Q: How does a binder grip a surface crowded with carboxylates, which are costly to take out of water, with only scattered hydrophobic side chains between them? That is the problem at this site on a DUF3052 domain-containing protein from Streptomyces.

The target sequence: MADSTGLTLARRLGFRAGQVVMEIGYHDDVDQMLREDIENVTGQLMVDEEHRGWVDVVLLWHRQDDGDLADILADAIPPLADEGYVLILTPQPGREGHVARYAIVEALPATTLAQDPTELGDWTVLRLVGPRTKY

The starting minibinder, 89 residues long: SRDYSGLSDEEVRELVREILERNGVRVPPDLEVRRASPNSFKARLSPESFRGVRPRRLYTDDDGYVVVYVNPNLGQFSIIRPRRRRRRR

Here is the predicted structure of the unmutated complex.
């Protein structure tokens, strides 16, 4: 009964049962409620960068002092499965560590698109997808 | 899924101990546990606690402890990778 609202949030961000999610940038400032919701939806713990194999989603907590975003994405995208995507979470505007949307867009690989941002507590979420696959 | 948000500190400690022990971790009597969210927890253990766990990289904090994240609904734990050091300049 009490889990319907939390599952709705992770499902709105595109999480589904069975997905393998790679988490990058965990620290004490992350949204622990979102993490719990994601794991309840997927049915498994998130993996870190030592994971070998394909992943369905990369969940990237990114703050201004976390290093070069383009380099981070260059390492994070290759393990993505064909229909995989990246969620970048940056602190909301005005909060410490916020990374502006234009800076995120400038760091994207040439064929990667950013979707409209979603506000989530102390974080802004951007979804990145690769080139449109044929339907 | 079970809701663990109402457990006392002692009940949480015993729950986390049980999960870690099922996963091969040798848990000391003085386990330190913190609640990370209503249904997830963190604990700190020495690296020696992991001798019986399948080989994996052990990340440690500045004091030499392994920090774990525990999800009781999944009955599993993961080792928290330290964030890269904050800028010193």
């Amino acid at each position: 009964m009490a889990d319907s609202t939390g599952l709705t949030l992770a499902r709105r961000l595109g999480f589904r049962a069975g997905q393998v999610v790679m988490e990058i940038g965990y620290h004490d400032d992350v949204d622990q409620m979102l993490r719990e919701d994601i794991e309840n939806v997927t049915g498994q713990l998130m993996v870190d960068e030592e994971h070998r194999g394909w992943v369905d989603v990369v969940l990237l907590w990114h703050r201004q002092d976390d290093g070069d975003l383009a380099d981070i994405l260059a390492d994070a995208i290759p393990p993505l499965a064909d229909e995989g995507y990246v969620l970048i979470l940056t602190p909301q505007p005005g909060r410490e560590g916020h990374v502006a949307r234009y800076a995120i867009v400038e760091a994207l690989p040439a064929t990667t698109l950013a979707q409209d941002p979603t506000e989530l507590g102390d974080w802004t979420v951007l979804r990145l997808v690769g080139p449109r696959t044929k339907y | 899924s079970r809701d663990y948000s109402g457990l006392s500190d002692e009940e949480v400690r015993e729950l986390v101990r049980e999960i870690l022990e099922r996963n091969g971790v040798r848990v000391p009597p003085d386990l330190e546990v913190r609640r990370a969210s209503p249904n997830s927890f963190k604990a700190r253990l020495s690296p020696e606690s992991f001798r019986g766990v399948r080989p994996r990289r052990l990340y440690t904090d500045d004091d030499g402890y392994v920090v774990v994240y525990v999800n009781p609904n999944l009955g599993q734990f993961s080792i928290i990778r330290p964030r890269r050091r904050r800028r010193r300049r």

A: Every structure and outcome discussed here is computed, and none is measured. In the starting model, binder Lys42, Arg57, Arg81 and Arg83 form salt bridges with the target's acids, while Ser37, Asn39, Tyr59, Tyr69 and Asn71 offer them hydrogen bonds. Several binder side chains gather around target Leu45. Each design makes one substitution in the parent sequence, meaning the best so far, and is compared with it. Residues belong to the binder unless marked as the target's.

Q: What does tyrosine in place of Phe77 do?

A: It ranks worse, so Phe77 stays. Either ring, on the fourth strand, only grazes target Leu45. Tyr69 gains packing against target Gln32, but Pro38 leaves target Met33, and Asn39 loses its packing and side-chain hydrogen bond with target Glu36. The added hydroxyl may act indirectly, by shifting how the binder sits.

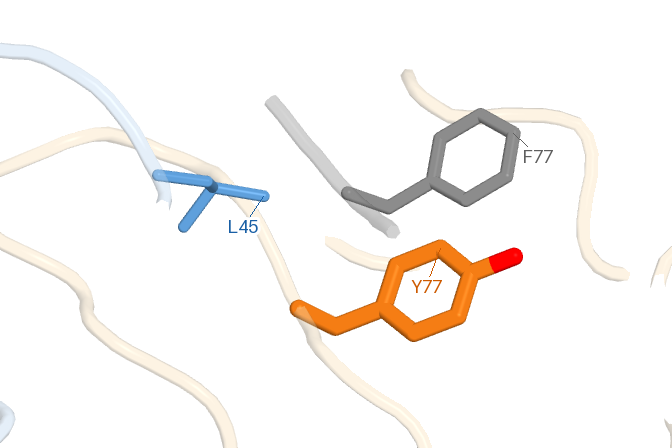
Tyrosine (orange) in place of Phe77 (gray), with target Leu45 (blue). Throughout, dashed lines are the polar contacts of just the one model drawn; the description keeps to bonds found in a majority of the models.

Q: And glycine in place of Ala36?

A: That is a predicted loss, and alanine is kept. Its methyl group, on the first strand, rests against target Gln32, whereas glycine makes no lasting contact. Asn39 also loses a hydrogen bond to target Glu36, and Tyr69 its packing on target Glu39 and Leu45, although Leu74 now reaches that glutamate. The methyl may help seat this edge of the interface.

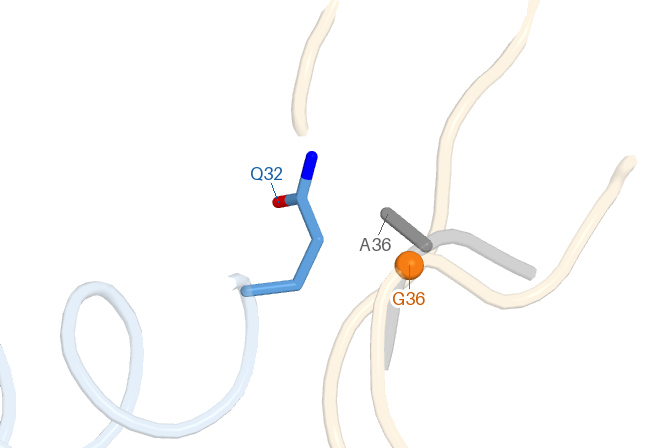
Glycine in place of Ala36, with target Gln32.

Q: How about leucine in place of Arg81?

A: It is computed to be unfavorable and is set aside. This loop arginine forms salt bridges with target Glu49 and Glu50. Leucine lies against target Asp48 and Glu49, and Tyr59 gains packing on target Glu50, but nonpolar contact seems a poor exchange for charge pairing on so acidic a loop.

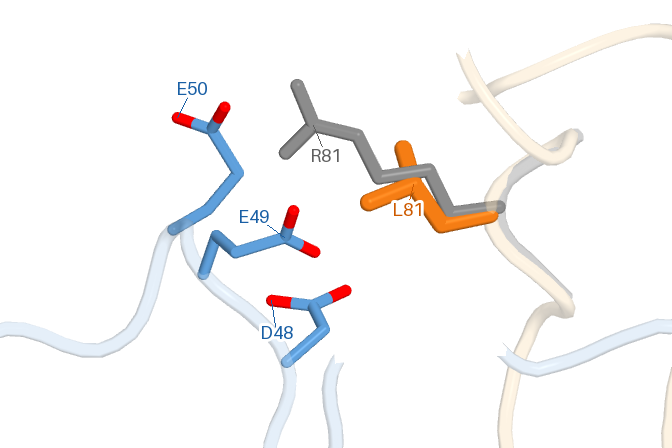
Leucine in place of Arg81, with target Asp48, Glu49 and Glu50.

Q: What happens with leucine in place of Asn71?

A: The design ranks far worse. On the third strand, Asn71 hydrogen-bonds to target Glu39 and touches target Leu45. With leucine, no reliable binding arrangement emerges. Leucine is similar in size but cannot donate a hydrogen bond, which suggests that the amide matters.

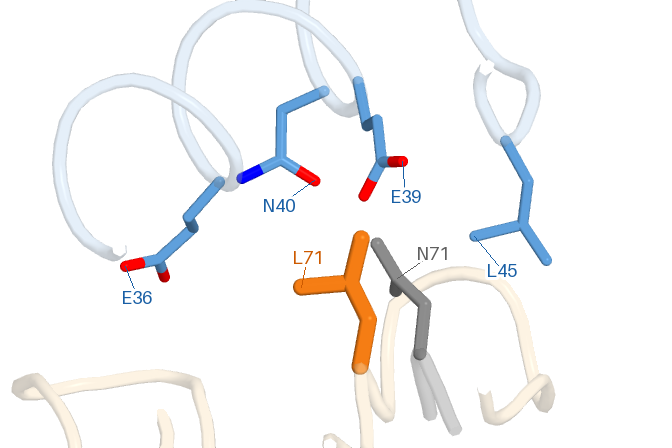
Leucine in place of Asn71, with target Glu36, Glu39, Asn40 and Leu45.

Q: And lysine in place of Arg34?

A: This is a predicted gain, and Lys34 enters the parent sequence. Neither side chain at this first-strand position keeps in contact with the target, and both are positive, so the contacts do not explain the improvement.

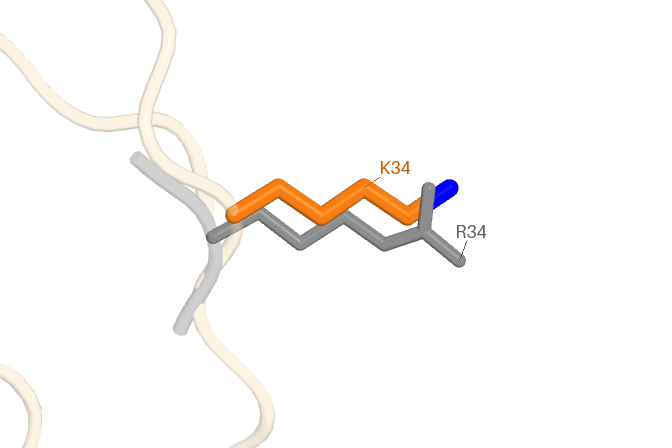
Lysine in place of Arg34, with no target residue near enough to show.

Q: What does histidine in place of Ala36 do?

A: It brings a large predicted loss. Where alanine sits against target Gln32, histidine leaves the binder's placement uncertain. Its rigid, polar ring may fit this spot poorly, and the parent sequence stands.

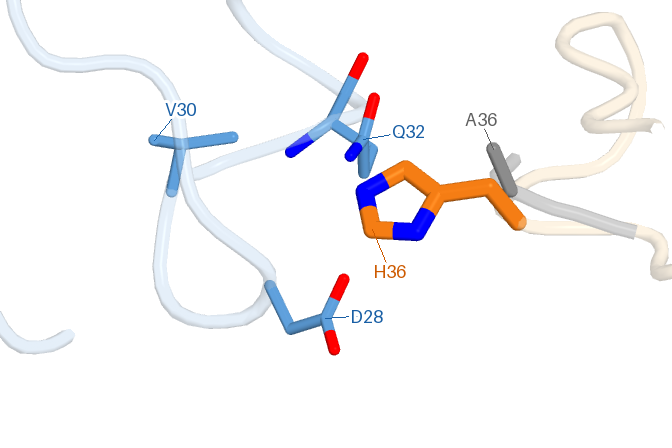
Histidine in place of Ala36, overlaid on the parent's pose, with target Asp28, Val30 and Gln32.

Q: With Lys34 present, how does leucine in place of Arg81 fare?

A: Again it ranks worse. The salt bridges to target Glu49 and Glu50 disappear, and leucine now merely brushes target Asp48 and Glu49. Arg83 also loses its packing against target Arg63. The same outcome in both backgrounds supports keeping Arg81.

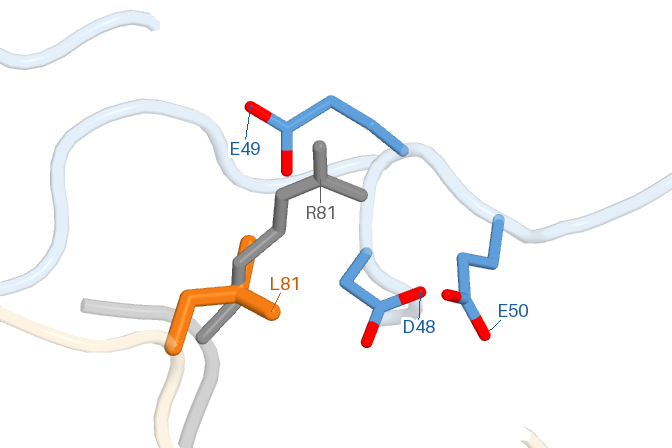
Leucine in place of Arg81, shown with target Asp48, Glu49 and Glu50.

Q: What about methionine in place of Asn39?

A: That is computed to be strongly unfavorable. This loop asparagine lies against target Glu36 and hydrogen-bonds to it through both backbone and side chain. Methionine retains only the packing, while Ser37 loses contact with target Gln32 and Tyr69 with target Leu45. The hydrogen bonds probably position the loop and its neighbors.

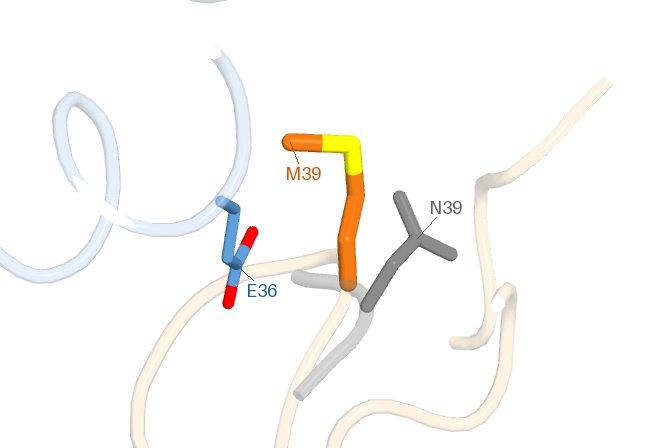
Methionine in place of Asn39, with target Glu36.

Q: And tryptophan in place of Pro38?

A: It ranks much worse. Pro38 nestles against target Met33, on a helix, and with tryptophan the complex cannot be modelled with confidence. The indole may be too bulky, or the loop may need proline's rigidity. This design cannot separate the two.

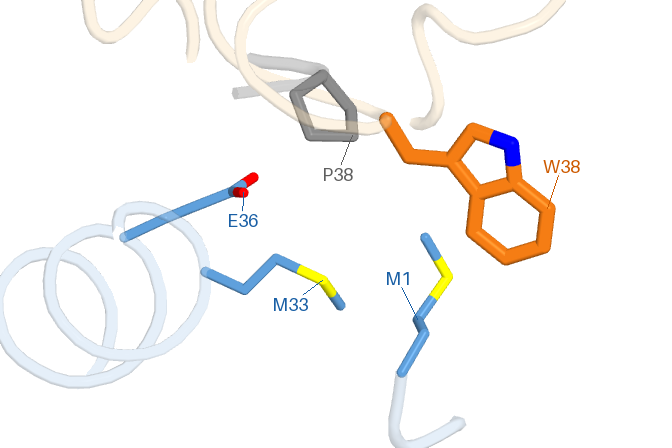
Tryptophan in place of Pro38, with target Met1, Met33 and Glu36.

Q: How does lysine in place of Arg83 compare?

A: The predicted loss is large. In the parent sequence, this loop arginine contacts target Gly25, His27 and the like-charged Arg63, and forms salt bridges with target Asp65 and Asp66. Lysine preserves the charge yet yields no dependable pose, so positive charge alone does not seem to account for this position.

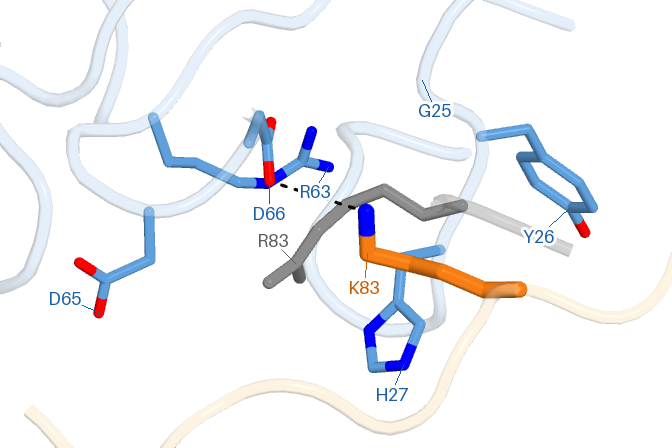
Lysine in place of Arg83, with target His27, Arg63, Asp65, Asp66 and their neighbors.

Q: What of valine in place of Phe77?

A: Valine ranks far worse, with no well-defined complex. Since Phe77 hardly meets target Leu45, direct contact explains little. Given that tyrosine also falls short, the phenyl ring may be supporting the binder's own structure.

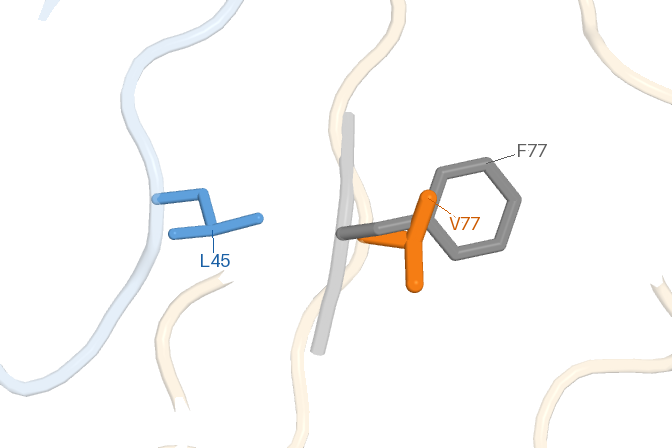
Valine in place of Phe77, overlaid on the parent's pose, with target Leu45.

Q: And glutamate in place of Arg85?

A: A large predicted loss follows. In this parent, Arg85 reaches from the arginine-rich tail to form a salt bridge with target Asp65. Glutamate finds no stable partner, and packing also lapses between Arg81 and target Glu49 and between Arg83 and target Arg63. Repulsion from the acidic surface plausibly displaces the tail.

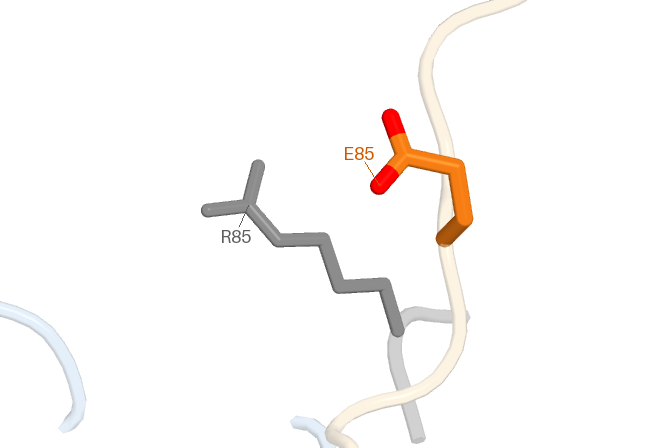
Glutamate in place of Arg85, with the parent binder overlaid on the new pose and no target residue near enough to show.

Q: What does valine in place of Tyr69 do?

A: It is computed to be highly unfavorable. From the third strand, Tyr69 spans target Arg35, Glu39 and Leu45 and hydrogen-bonds to that glutamate. The valine design has no trustworthy placement, probably because a short, branched side chain supplies neither the ring's reach nor its hydroxyl.

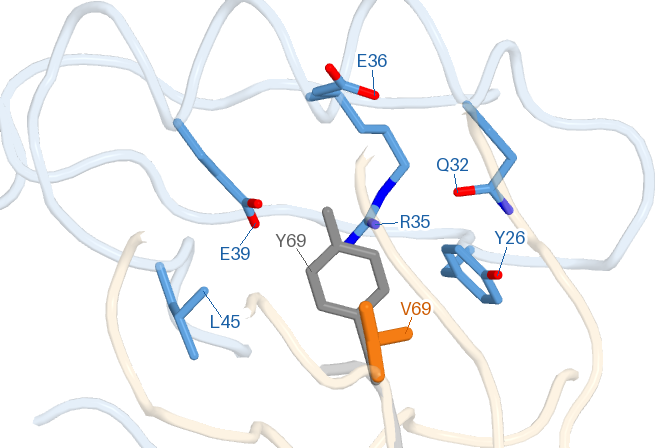
Valine in place of Tyr69, overlaid on the parent's pose, with target Arg35, Glu39, Leu45 and their neighbors.

Q: How about leucine in place of Ala36?

A: Leucine ranks better and joins Lys34 in the parent sequence. Like alanine, it leans on target Gln32, and no new partner appears. A larger aliphatic side chain may cover that glutamine more fully, where glycine offers nothing and histidine has a different shape and polarity.

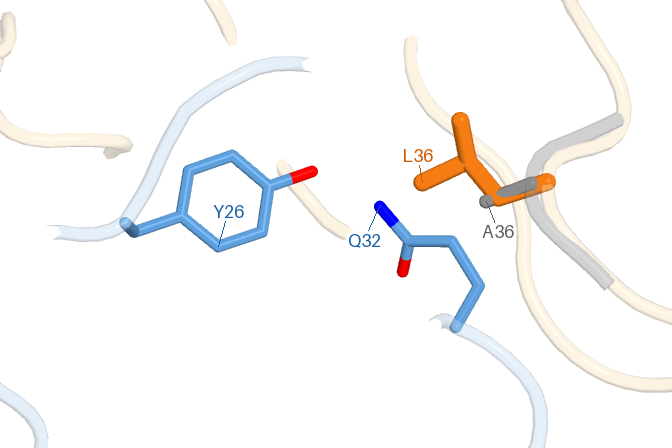
Leucine in place of Ala36, with target Tyr26 and Gln32.

Q: And tyrosine in place of Arg57?

A: That gives a steep predicted loss, so arginine stays. Arg57 extends from a loop to form a salt bridge with target Glu50, and with tyrosine the binder finds no convincing position. A neutral ring presumably cannot replace the charge pairing.

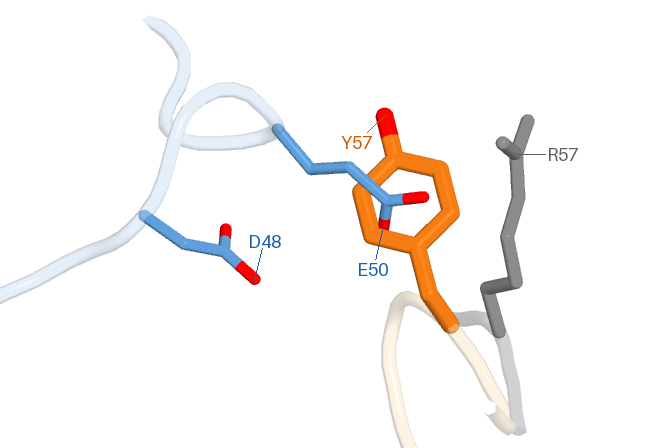
Tyrosine in place of Arg57, overlaid on the parent's pose, with target Asp48 and Glu50.

Q: What happens with proline in place of Arg83?

A: The ranking is essentially unchanged, and the parent sequence keeps arginine. Proline still touches target His27 but gives up the salt bridges to target Asp65 and Asp66 and the contact with target Arg63. A stiffer loop, or relief from that nearby positive charge, might compensate. Lysine offers neither, which could explain the contrast, though its parent sequence differs.

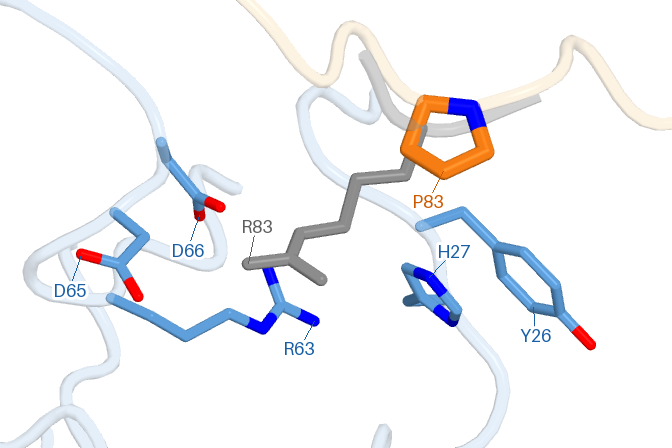
Proline in place of Arg83, with target Tyr26, His27, Arg63, Asp65 and Asp66.

Q: How does aspartate in place of Tyr69 fare?

A: It ranks far worse, and the binding geometry becomes uncertain. The substitution removes the ring that covers target Arg35 and Leu45 and puts a negative charge near target Glu39, tyrosine's hydrogen-bond partner. Since neutral valine also fares badly, losing tyrosine may be reason enough.

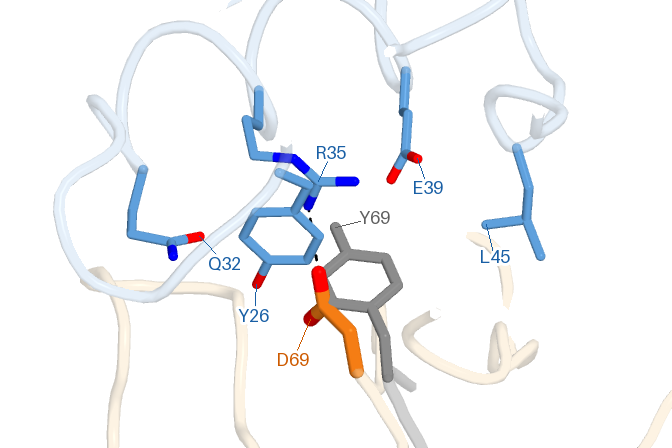
Aspartate in place of Tyr69, with target Tyr26, Gln32, Arg35, Glu39 and Leu45.

Q: And glutamate in place of Asn71?

A: This is computed to be very unfavorable, with no credible docked structure. Asn71 donates a hydrogen bond to target Glu39, which another carboxylate would tend to repel. Glutamate and leucine both lack the donor, a likely common cause of their losses.

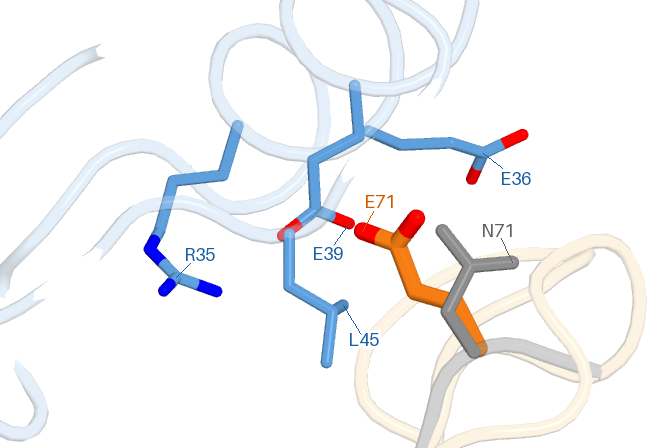
Glutamate in place of Asn71, overlaid on the parent's pose, with target Arg35, Glu36, Glu39 and Leu45.

Q: What does arginine in place of Ser78 do?

A: It yields a predicted gain and is carried forward. Serine, on the fourth strand, scarcely reaches target Leu45. Arginine stretches to form a salt bridge with target Glu23 and a hydrogen bond to the backbone of target Met46, while Tyr69 gains a hydrogen bond to target Arg35. These additions appear to outweigh the new arginine's closeness to target Arg35 and the loss of Arg81's packing on target Glu49.

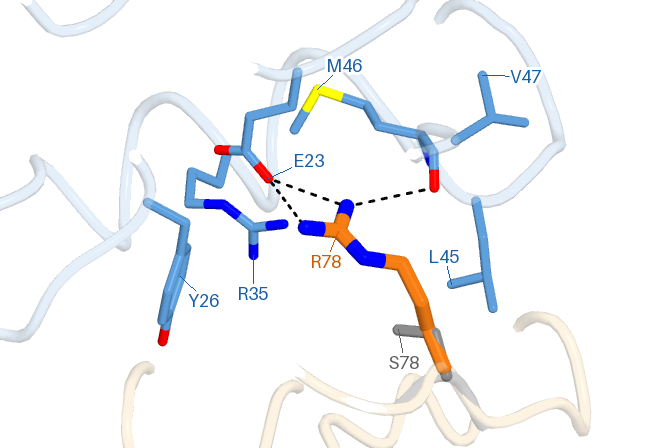
Arginine in place of Ser78, with target Glu23, Tyr26, Arg35, Leu45, Met46 and Val47.

Q: Which design is best overall?

A: The one combining Lys34, Leu36 and Arg78. It ranks far better than the starting design, and its interface is predicted with confidence.

Its sequence: SRDYSGLSDEEVRELVREILERNGVRVPPDLEVKRLSPNSFKARLSPESFRGVRPRRLYTDDDGYVVVYVNPNLGQFRIIRPRRRRRRR

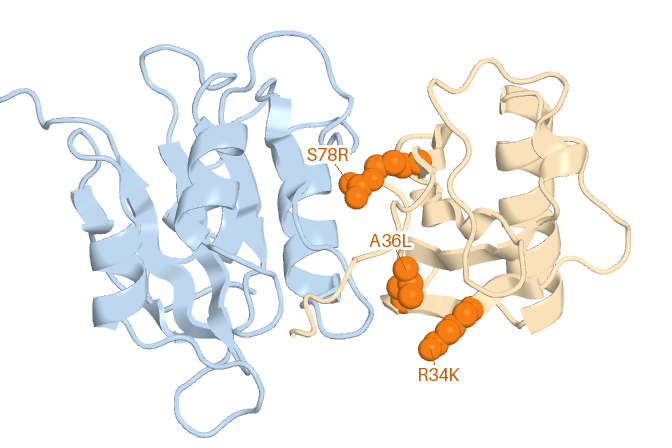
The final complex, with the target pale blue, the binder pale orange, and Lys34, Leu36 and Arg78 as orange spheres.

Q: So what does this target want from a binder?

A: The predictions favor hydrogen-bond donors facing the target's helical glutamates: Asn39 for target Glu36, and Tyr69 and Asn71 for target Glu39. Around them they favor close packing, with Leu36 on target Gln32, Pro38 on target Met33 and the Tyr69 ring on target Leu45. Arginine suits positions 57 and 78, where it reaches target Glu50 and Glu23, respectively. Lys34, Phe77, Arg81 and Arg85 are also preferred to the alternatives examined, although none holds a steady target contact in the final model. Position 83 accepts arginine or proline, but apparently not lysine.

The predictions disfavor adding acids opposite this acidic surface, trading the donors at 39 and 71 or the arginines at 57 and 81 for uncharged hydrophobic side chains, shrinking the rings at 69 or 77, and placing glycine or histidine at 36, tryptophan at 38 or tyrosine at 77.